Tuning a nanobody against the chaperone NapD

A histidine stands at the end of a beta strand in NapD, a chaperone from Betaproteobacteria, offering a ring that can both accept hydrogen bonds and rest against nonpolar groups. Around it lie exposed backbone, hydrophobic side chains and several charged residues. This surface was the site for a designed nanobody, and each mutant was built on the best design so far, called the current lead, and compared with it. All structures and effects on binding were computed, not measured, and reflect how a predictive model judged the interface.

Target sequence: MKIVSLVLKYLPEHTRDVQLGVEAVPGASVAHDQGDGRMLVLIEDGEGYAVSDSIIQVHHVPHVMSVTLAYEYCDDALEPEEA

Starting nanobody: QVQLQESGGGLVQPGGSLRLSCAASGFDISYNAMYWVRQAPEKGLEWVSTIFGRRGRAYYADSVKGRFTVSRDNAKNTLYLQMNSLKPEDAAQYYCAKGVFEDNRIRPAYRGQGTQVTVSS

Folding the sequences together gives this model.
């Protein structure tokens, strides 16, 4: 399974709006956010949407200042390194 | 501050079931990846499961697929692991962990004290 990883930048006063906006995008989920203006978003393959369309929709979430592709791969974003 | 408290471990027979809980505080589990990992004696940490996103997308190690189910109650900020059809090789100390994003990667951190699962033959 492929997962696209995006790093979003936003002003911290808009944290809740950005969180909710991202979670409304098909296939997108917030994987890390501490309210400090930086958010990790994961977009997965799925039915009923195209990942490319969802990436575009993330750019259009209100108050998102920038979106950077961090990486694309299976499982590495989800599995820890062995201790 | 981030705190995680695991509970629900115990002794079960092979084929039995247990449900583990992980009470989280200091952050919202809805917007952070959460993990179950385990450690058997003289072994490293083994990834068991990940859940993230408000809708609760879940992923599992091949060794537990079909037998374990991760879930959570976002209102209680609590993570669960339902373990069915337990095998002796599932015996381990089980930890929940919060994901952190560092070095362009997300990885588990902030483990709790763990809870022991023992499967007697």
């Amino acid at each position: 399974m492929k997962i696209v990883s995006l790093v979003l930048k936003y002003l911290p006063e808009h944290t809740r709006d950005v969180q909710l906006g991202v979670e409304a995008v098909p296939g997108a989920s917030v994987a890390h956010d501490q309210g400090d203006g930086r958010m990790l978003v994961l977009i997965e393959d799925g039915e009923g949407y195209a990942v490319s369309d969802s990436i575009i929709q993330v750019h259009h979430v209100p108050h998102v200042m920038s979106v950077t592709l961090a990486y694309e791969y299976c499982d590495d974003a989800l599995e820890p390194e062995e201790a | 501050q981030v705190q995680l408290q695991e509970s629900g471990g115990g002794l079960v027979q092979p084929g039995g079931s247990l449900r583990l809980s992980c009470a989280a505080s200091g952050f919202d589990i809805s917007y952070n990846a959460m993990y179950w990992v385990r450690q058997a004696p003289e072994k490293g940490l083994e990834w068991v499961s990940t859940i993230f996103g408000r809708r609760g997308r879940a992923y599992y190690a091949d060794s537990v697929k079909g037998r374990f189910t991760v879930s959570r109650d976002n209102a209680k900020n609590t993570l669960y692991l339902q373990m069915n059809s337990l095998k002796p090789e599932d015996a381990a100390q089980y930890y929940c962990a919060k994901g952190v994003f560092e070095d362009n990667r997300i990885r588990p951190a902030y483990r709790g004290q763990g809870t022991q699962v023992t499967v007697s033959s």

Residues are numbered sequentially along each chain, without an antibody numbering scheme. In the starting model, the nanobody's first binding loop, CDR1, lay beside that histidine, target His32, with binder Tyr31, Asn32 and Ala33 hydrogen bonded to the neighbouring backbone. Arginines in CDR2 met target Glu23 and Glu44, while Phe101 and Ile106 in CDR3 covered target Leu40.

The first mutant combined three binder mutations, Ala33 to Gly, Arg55 to Lys and Arg57 to Gly, and its predicted affinity fell. In CDR2, Arg55 had formed a salt bridge with target Glu23 and hydrogen bonds to the backbone of Glu23 and Ala28, while binder Arg57 had paired with target Glu44. Binder Ala33 had shared a backbone hydrogen bond with target Ala31. The mutant could not be placed reliably. A lost charge and more flexible loops may have contributed, but no single mutation could be blamed.

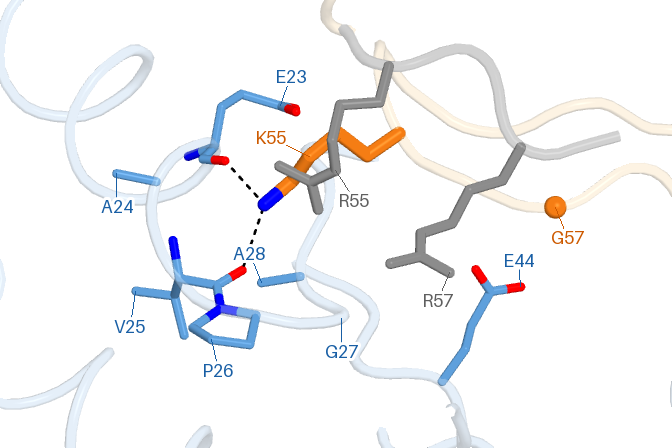
Binder Arg55 to Lys and Arg57 to Gly near target Glu23, Ala28 and Glu44, with old side chains gray, new ones orange and target residues blue. The close-ups each come from a single predicted structure, whose polar contacts are dashed; some don't hold up in repeat predictions, and the text doesn't count them.

Changing Phe101 to Asp in CDR3 left predicted affinity about the same. The ring had rested against target Val7, His32, Arg38 and Leu40. Aspartate kept contact with His32 and Leu40 and formed a salt bridge with Arg38, while binder Asp103 and Asn104 gained contacts nearby. These gains may have offset the lost nonpolar surface. The starting design remained the current lead.

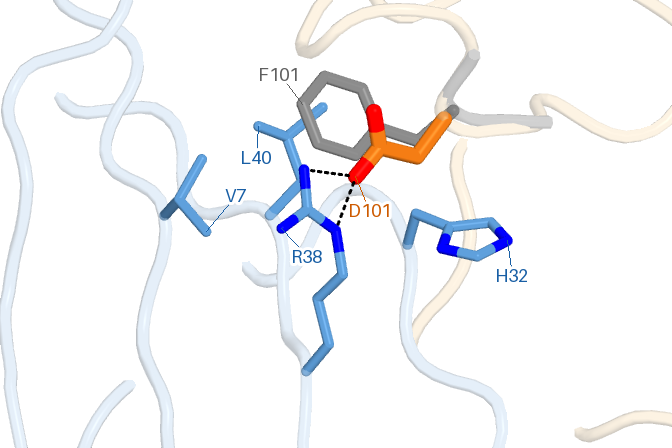
Binder Phe101 to Asp among target Val7, His32, Arg38 and Leu40.

Tyr35 to Met, at the end of CDR1, was predicted to weaken binding. The tyrosine had lain against target Pro80, a common pairing in which a flat aromatic face covers the proline ring. The methionine mutant had no dependable modelled position, so what became of that contact was unclear, and it was set aside.

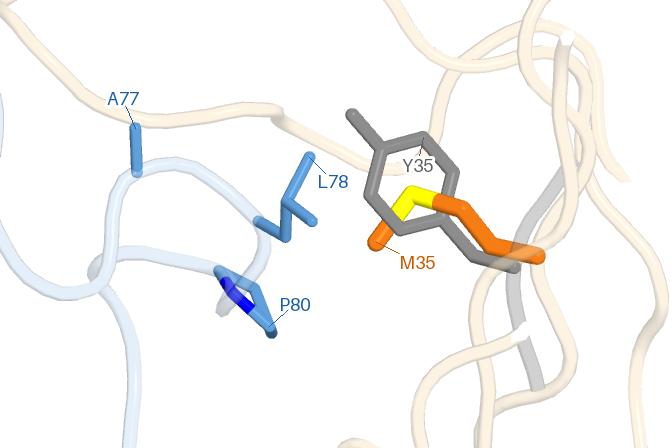
Binder Tyr35 to Met beside target Ala77, Leu78 and Pro80.

With Tyr31 to Gln in CDR1, the design scored far below the current lead. The tyrosine had covered target Gln19, Glu23 and Val30 while its backbone bonded to that of Asp33. Glutamine has the same backbone groups, yet no convincing complex emerged, which suggested that the broad ring helped seat the loop between the target's helix and strand.

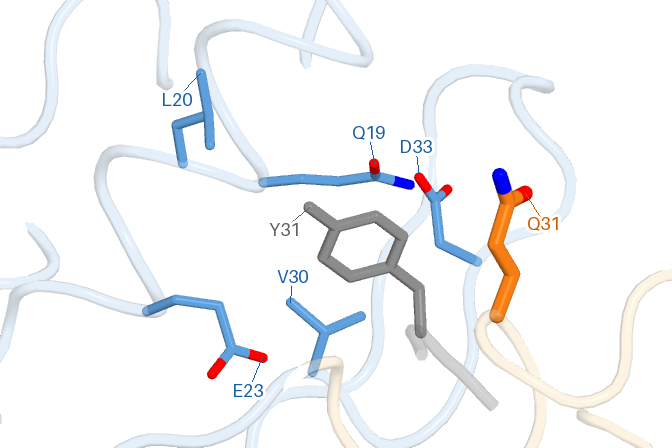
Binder Tyr31 to Gln with target Gln19, Glu23, Val30 and Asp33.

Gly53 to Phe in CDR2 was expected to reduce affinity sharply. The glycine had only grazed target Glu23, Ser29 and Val30, and the mutant's placement was uncertain. A glycine with little contact can still matter by letting a loop approach closely, and a phenyl ring probably had no room here.

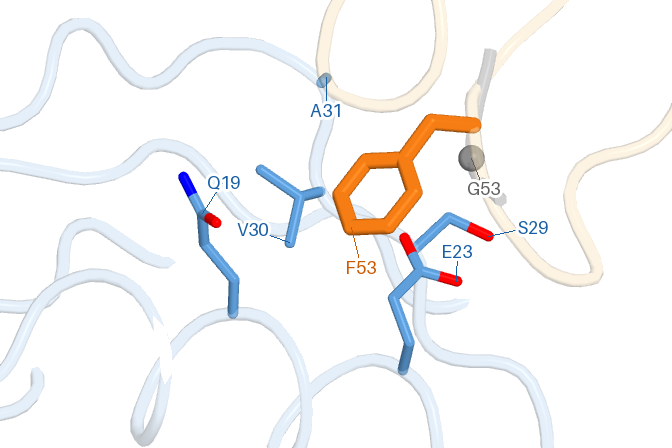
Binder Gly53 to Phe, laid onto the earlier design's pose, near target Glu23, Ser29 and Val30.

A smaller replacement at the same binder position, Gly53 to Val, was also predicted to bind far worse. The light contact with target Glu23, Ser29 and Val30 again gave way to an unreliable model. Either even valine was too bulky, or the loop needed a backbone shape that glycine adopts more easily.

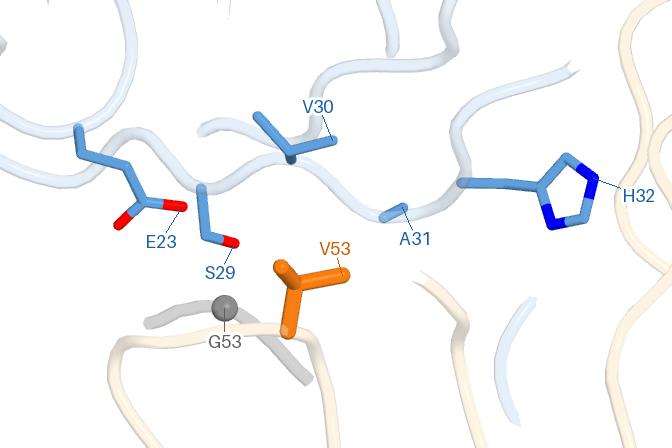
Binder Gly53 to Val beside target Glu23, Ser29 and Val30.

Asn32 to Trp in CDR1 lowered predicted affinity steeply. The asparagine had hydrogen bonded to the backbone of target Asp33, a job suited to a short amide. Tryptophan probably could not fit the same space or reproduce that geometry, although the model was too uncertain to show this. The starting design stayed in place.

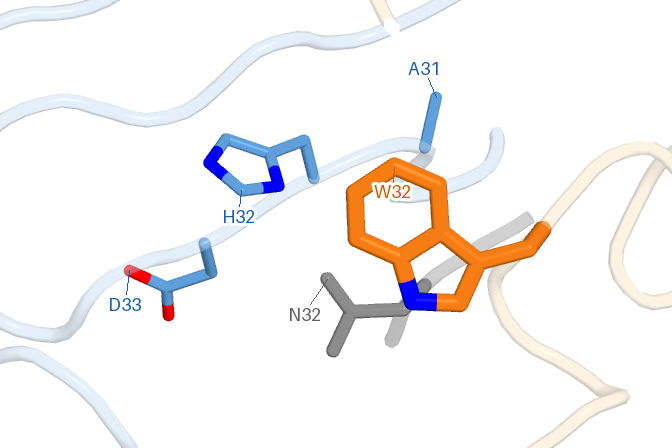
Binder Asn32 to Trp alongside target Ala31, His32 and Asp33.

The next mutant joined Tyr35 to Arg in CDR1 with Val100 to Ile and Asn104 to Gly in CDR3, and it was predicted to bind better. Arginine kept the contact with target Pro80 and added a hydrogen bond to the backbone of Glu79. A long, positive donor plausibly suited this acidic stretch. Both CDR3 positions made only faint contact before and after. Elsewhere, binder Gly53 gained a backbone bond with target Val30 and binder Lys98 bonded to target His32 and Gln34, while binder Pro108 left target Pro80. The credit could not be divided, and all three mutations entered the current lead.

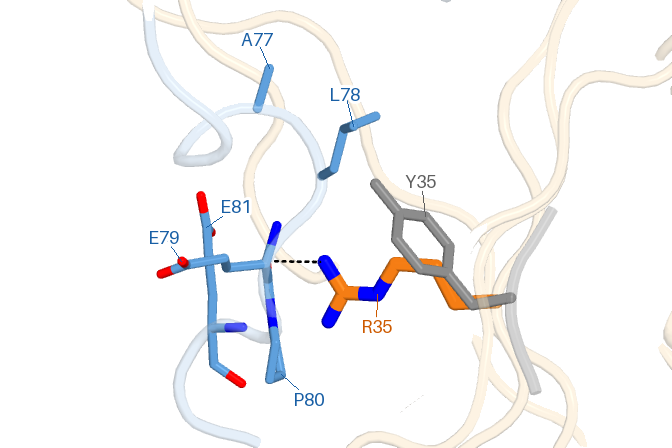
Binder Tyr35 to Arg beside the target segment from Ala77 to Glu81.

Tyr31 to Trp in CDR1 made no appreciable difference to predicted binding. Tryptophan preserved the backbone bonds to target His32 and Asp33 and the packing against Gln19, Glu23 and Val30. It also reached target Leu20 and hydrogen bonded to Gln19. Another aromatic ring thus seemed acceptable, but the added contacts brought no clear advantage, and tyrosine was kept.

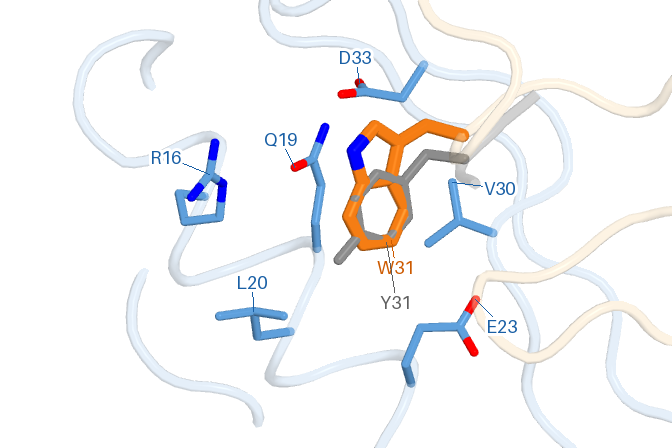
Binder Tyr31 to Trp with target Gln19, Leu20, Glu23 and Val30.

The CDR3 mutation Lys98 to Leu scored level with the current lead and was not adopted. Leucine could not make the lysine's hydrogen bonds to target His32 and Gln34, and it merely brushed the latter. Binder Asn32 took up a bond to Gln34, so the lysine's interactions appeared either modest in value or replaceable.

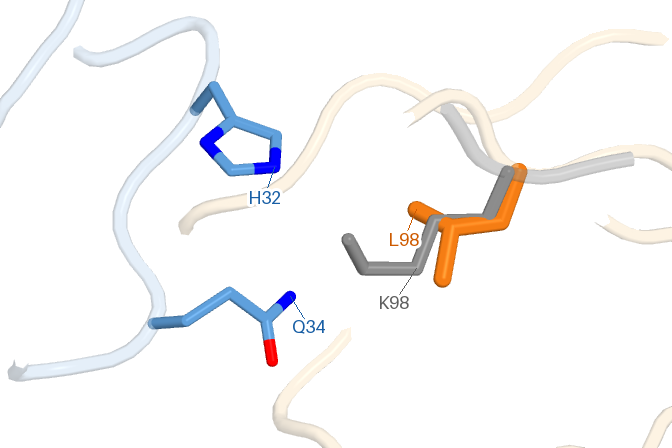
Binder Lys98 to Leu near target His32 and Gln34.

Ala33 to Leu in CDR1 was predicted to strengthen binding. Alanine had contributed a backbone hydrogen bond with target Ala31. Leucine retained it and laid its side chain against target Ala31 and Ala77, probably filling space that a methyl group left open. Binder Phe52 also gained contact with target Glu44, while binder Lys98 lost its bond to target Gln34. This mutant became the current lead.

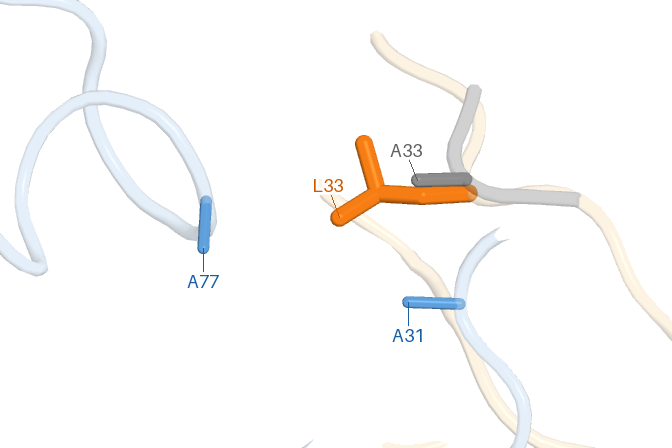
Binder Ala33 to Leu with target Ala31 and Ala77.

On this background, binder Tyr31 to Trp again left predicted affinity essentially unchanged. The tyrosine now rested on target Gln19 and Val30. Tryptophan extended that contact to Leu20 and Glu23 and bonded to Gln19, and binder Tyr59 reached target Ile3. The wider contact did not explain the flat result, and the mutation was not carried forward.

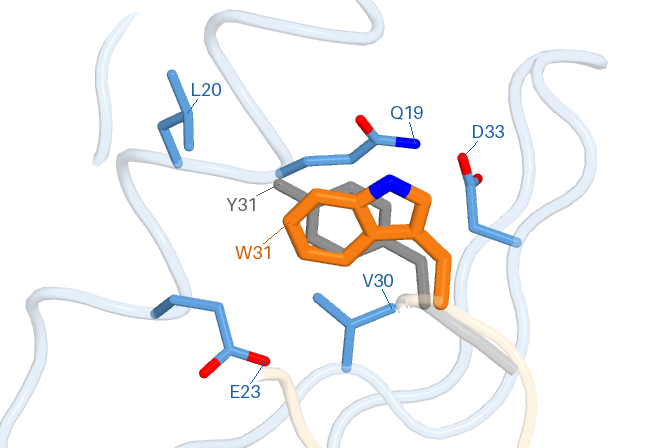
Binder Tyr31 to Trp near target Gln19, Leu20, Glu23, Val30 and Asp33.

Together, Tyr31 to Asn and Arg35 to Trp in CDR1 and Tyr59 to Met in CDR2 were expected to reduce affinity greatly. Binder Asn31 lost the tyrosine's packing and its backbone bonds to target His32 and Asp33. Binder Trp35 only skimmed target Leu78, where arginine had touched Pro80 and bonded to the backbone of Asp76 and Ala77. Binder Met59 kept target Met1 and met Asp75, but gave up Glu44 and Leu78. Binder Asn32, Leu33 and Lys98 lost contacts too. The loosening was widespread and could not be assigned to one mutation.

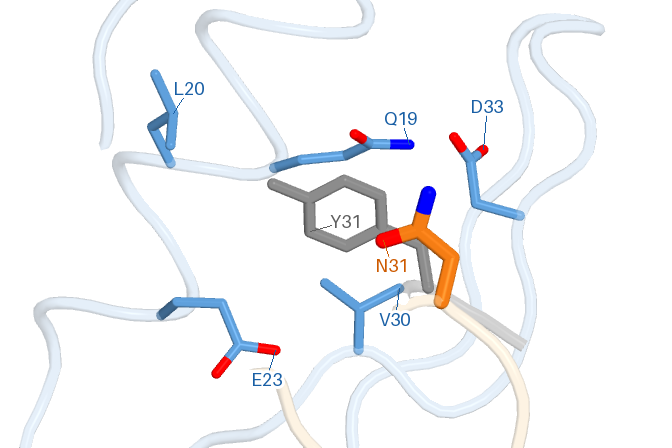
Binder Tyr31 to Asn beside target Gln19, Val30 and Asp33.

Asn32 to Arg in CDR1 scored far below the current lead. The asparagine's bond to the backbone of target Asp33 had persisted in the lead, whereas the mutant gave no trustworthy complex. Arginine is rich in hydrogen bond donors, so this result, like that for tryptophan, pointed to a need for compact size and precise reach.

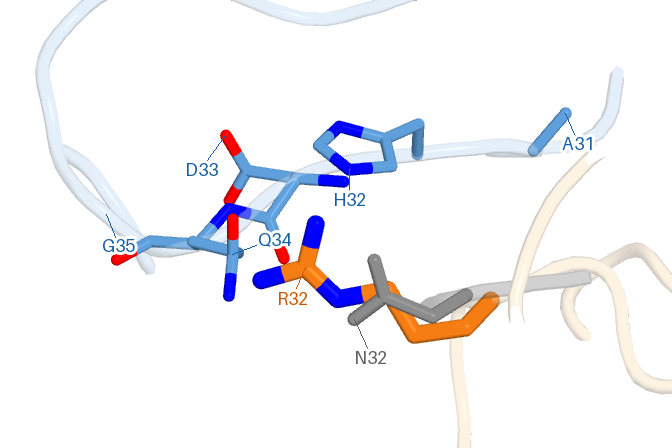
Binder Asn32 to Arg, laid onto the earlier design's pose, with target His32, Asp33 and Gln34.

After the CDR2 mutation Gly53 to Pro, predicted affinity fell a long way. Glycine had still sat lightly against target Glu23, Ser29 and Val30, and the proline mutant could not be positioned with confidence. Like phenylalanine and valine, proline adds bulk and restricts the backbone, so crowding and loop strain both remained possible causes.

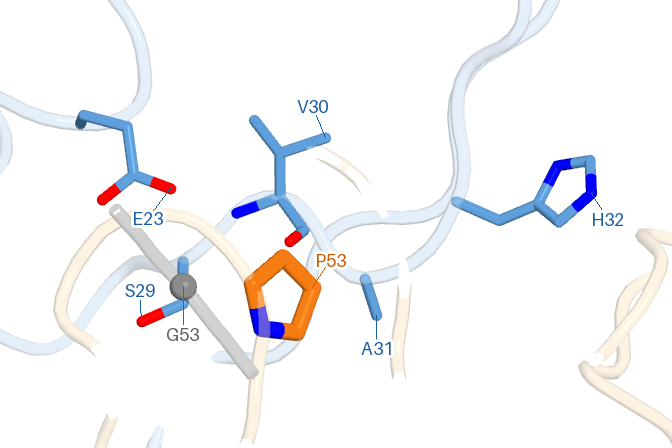
Binder Gly53 to Pro, laid onto the earlier design's pose, near target Glu23, Ser29 and Val30.

A mutant carrying Gly26 to Ser in CDR1 with Phe101 to Gly and Arg105 to Tyr in CDR3 was predicted to bind much worse. Binder Gly26 and Arg105 had been marginal to the interface, while Phe101 had covered target Val7, His32, Arg38 and Leu40. Removing that ring with nothing in its place was a plausible cause, but the mutation was not tested alone and the modelled complex was unreliable.

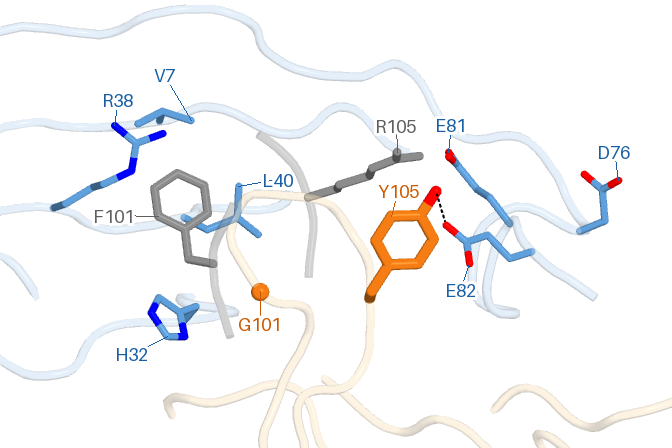
Binder Phe101 to Gly and Arg105 to Tyr with target Val7, His32, Arg38, Leu40 and Asp76.

Asp103 to Asn in CDR3 was neutral for predicted binding. Neither residue held a steady contact with the target, which was consistent with the charge mattering little at this position. The current lead was retained.

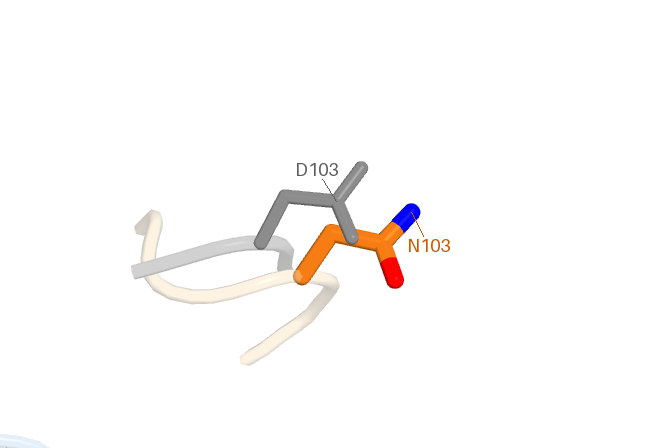
Binder Asp103 to Asn, with no target residue close enough to be drawn.

Phe101 to Met in CDR3 was expected to enhance affinity. Methionine kept the packing against target Val7, His32, Arg38 and Leu40 and also reached Met39, although a backbone hydrogen bond to His32 disappeared. The backbones of binder Asp103 and Gly104 gained bonds to target Tyr71 and Ser5, respectively. A flexible nonpolar chain may have followed this surface more closely than a rigid ring and let the loop settle. The mutation joined the current lead.

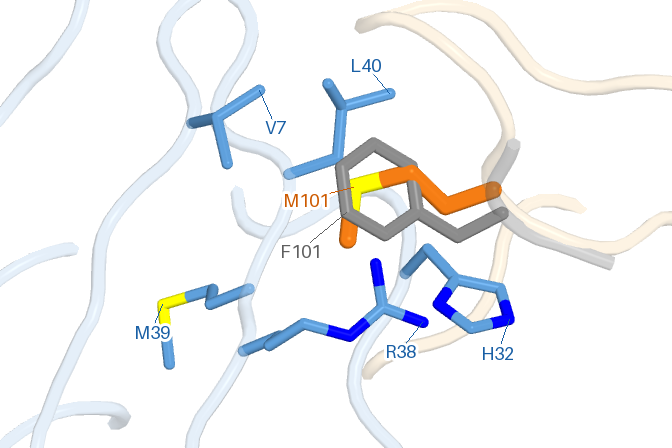
Binder Phe101 to Met among target Val7, His32, Arg38, Met39 and Leu40.

With that methionine present, binder Tyr31 to Trp scored about the same as the current lead. Tryptophan exchanged the tyrosine's hydrogen bond to target Arg16 for one to Gln19, added contact with Glu23 and preserved the backbone pairing. Binder Gly53 gained a backbone bond with target Val30, and binder Arg107 formed a salt bridge with target Glu81. These additions yielded no clear predicted benefit, so tyrosine stayed.

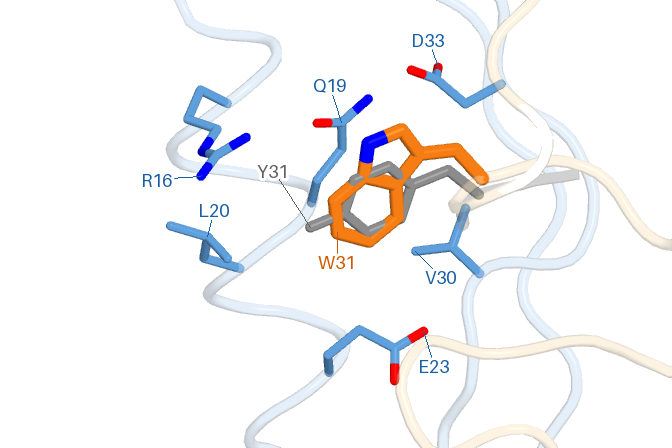
Binder Tyr31 to Trp with target Arg16, Gln19, Glu23 and Val30.

The best design overall carried Ala33 to Leu, Tyr35 to Arg, Val100 to Ile, Phe101 to Met and Asn104 to Gly. It was predicted to bind far better than the starting nanobody, and its interface was modelled with confidence.

Final nanobody: QVQLQESGGGLVQPGGSLRLSCAASGFDISYNLMRWVRQAPEKGLEWVSTIFGRRGRAYYADSVKGRFTVSRDNAKNTLYLQMNSLKPEDAAQYYCAKGIMEDGRIRPAYRGQGTQVTVSS

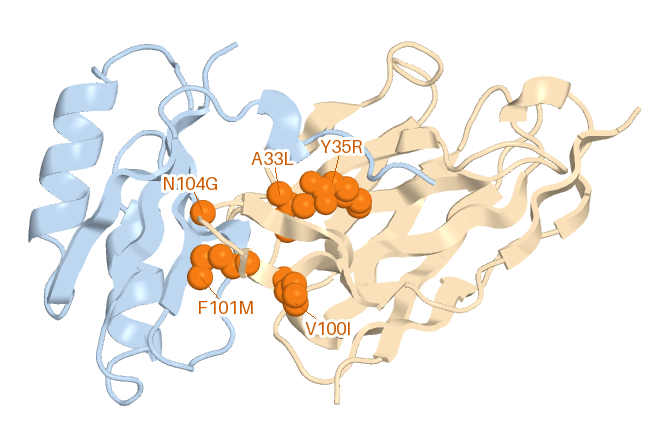
The whole final complex, with the target pale blue, the binder pale orange and the side chains that differ from the start as orange spheres.

The predictions favored a binder whose CDR1 paired with the target backbone from Ala31 to Asp33. They preferred an aromatic ring at binder position 31, where tyrosine and tryptophan served about equally, a compact asparagine at 32, and leucine at 33 to add nonpolar contact beside the backbone bond. At binder position 101, methionine was the best residue tried against the patch around target Val7, His32 and Leu40. Arginine at binder position 35 appeared to suit the backbone of the target's acidic tail, though its benefit was seen only in combination. In CDR2, the best design kept Phe52 and Tyr59 against target Leu78 and the positive Arg57 against target Glu44, none of them tested alone.

The predictions disfavored replacing binder Gly53, putting a large residue at position 32, exchanging the ring at 31 for an amide, or placing methionine at 35. Combinations that stripped the side chain from binder position 57 or 101 also scored lower. Overall, they favored keeping the close approach of CDR1 and CDR2 intact while fitting aliphatic side chains to the target's exposed strands.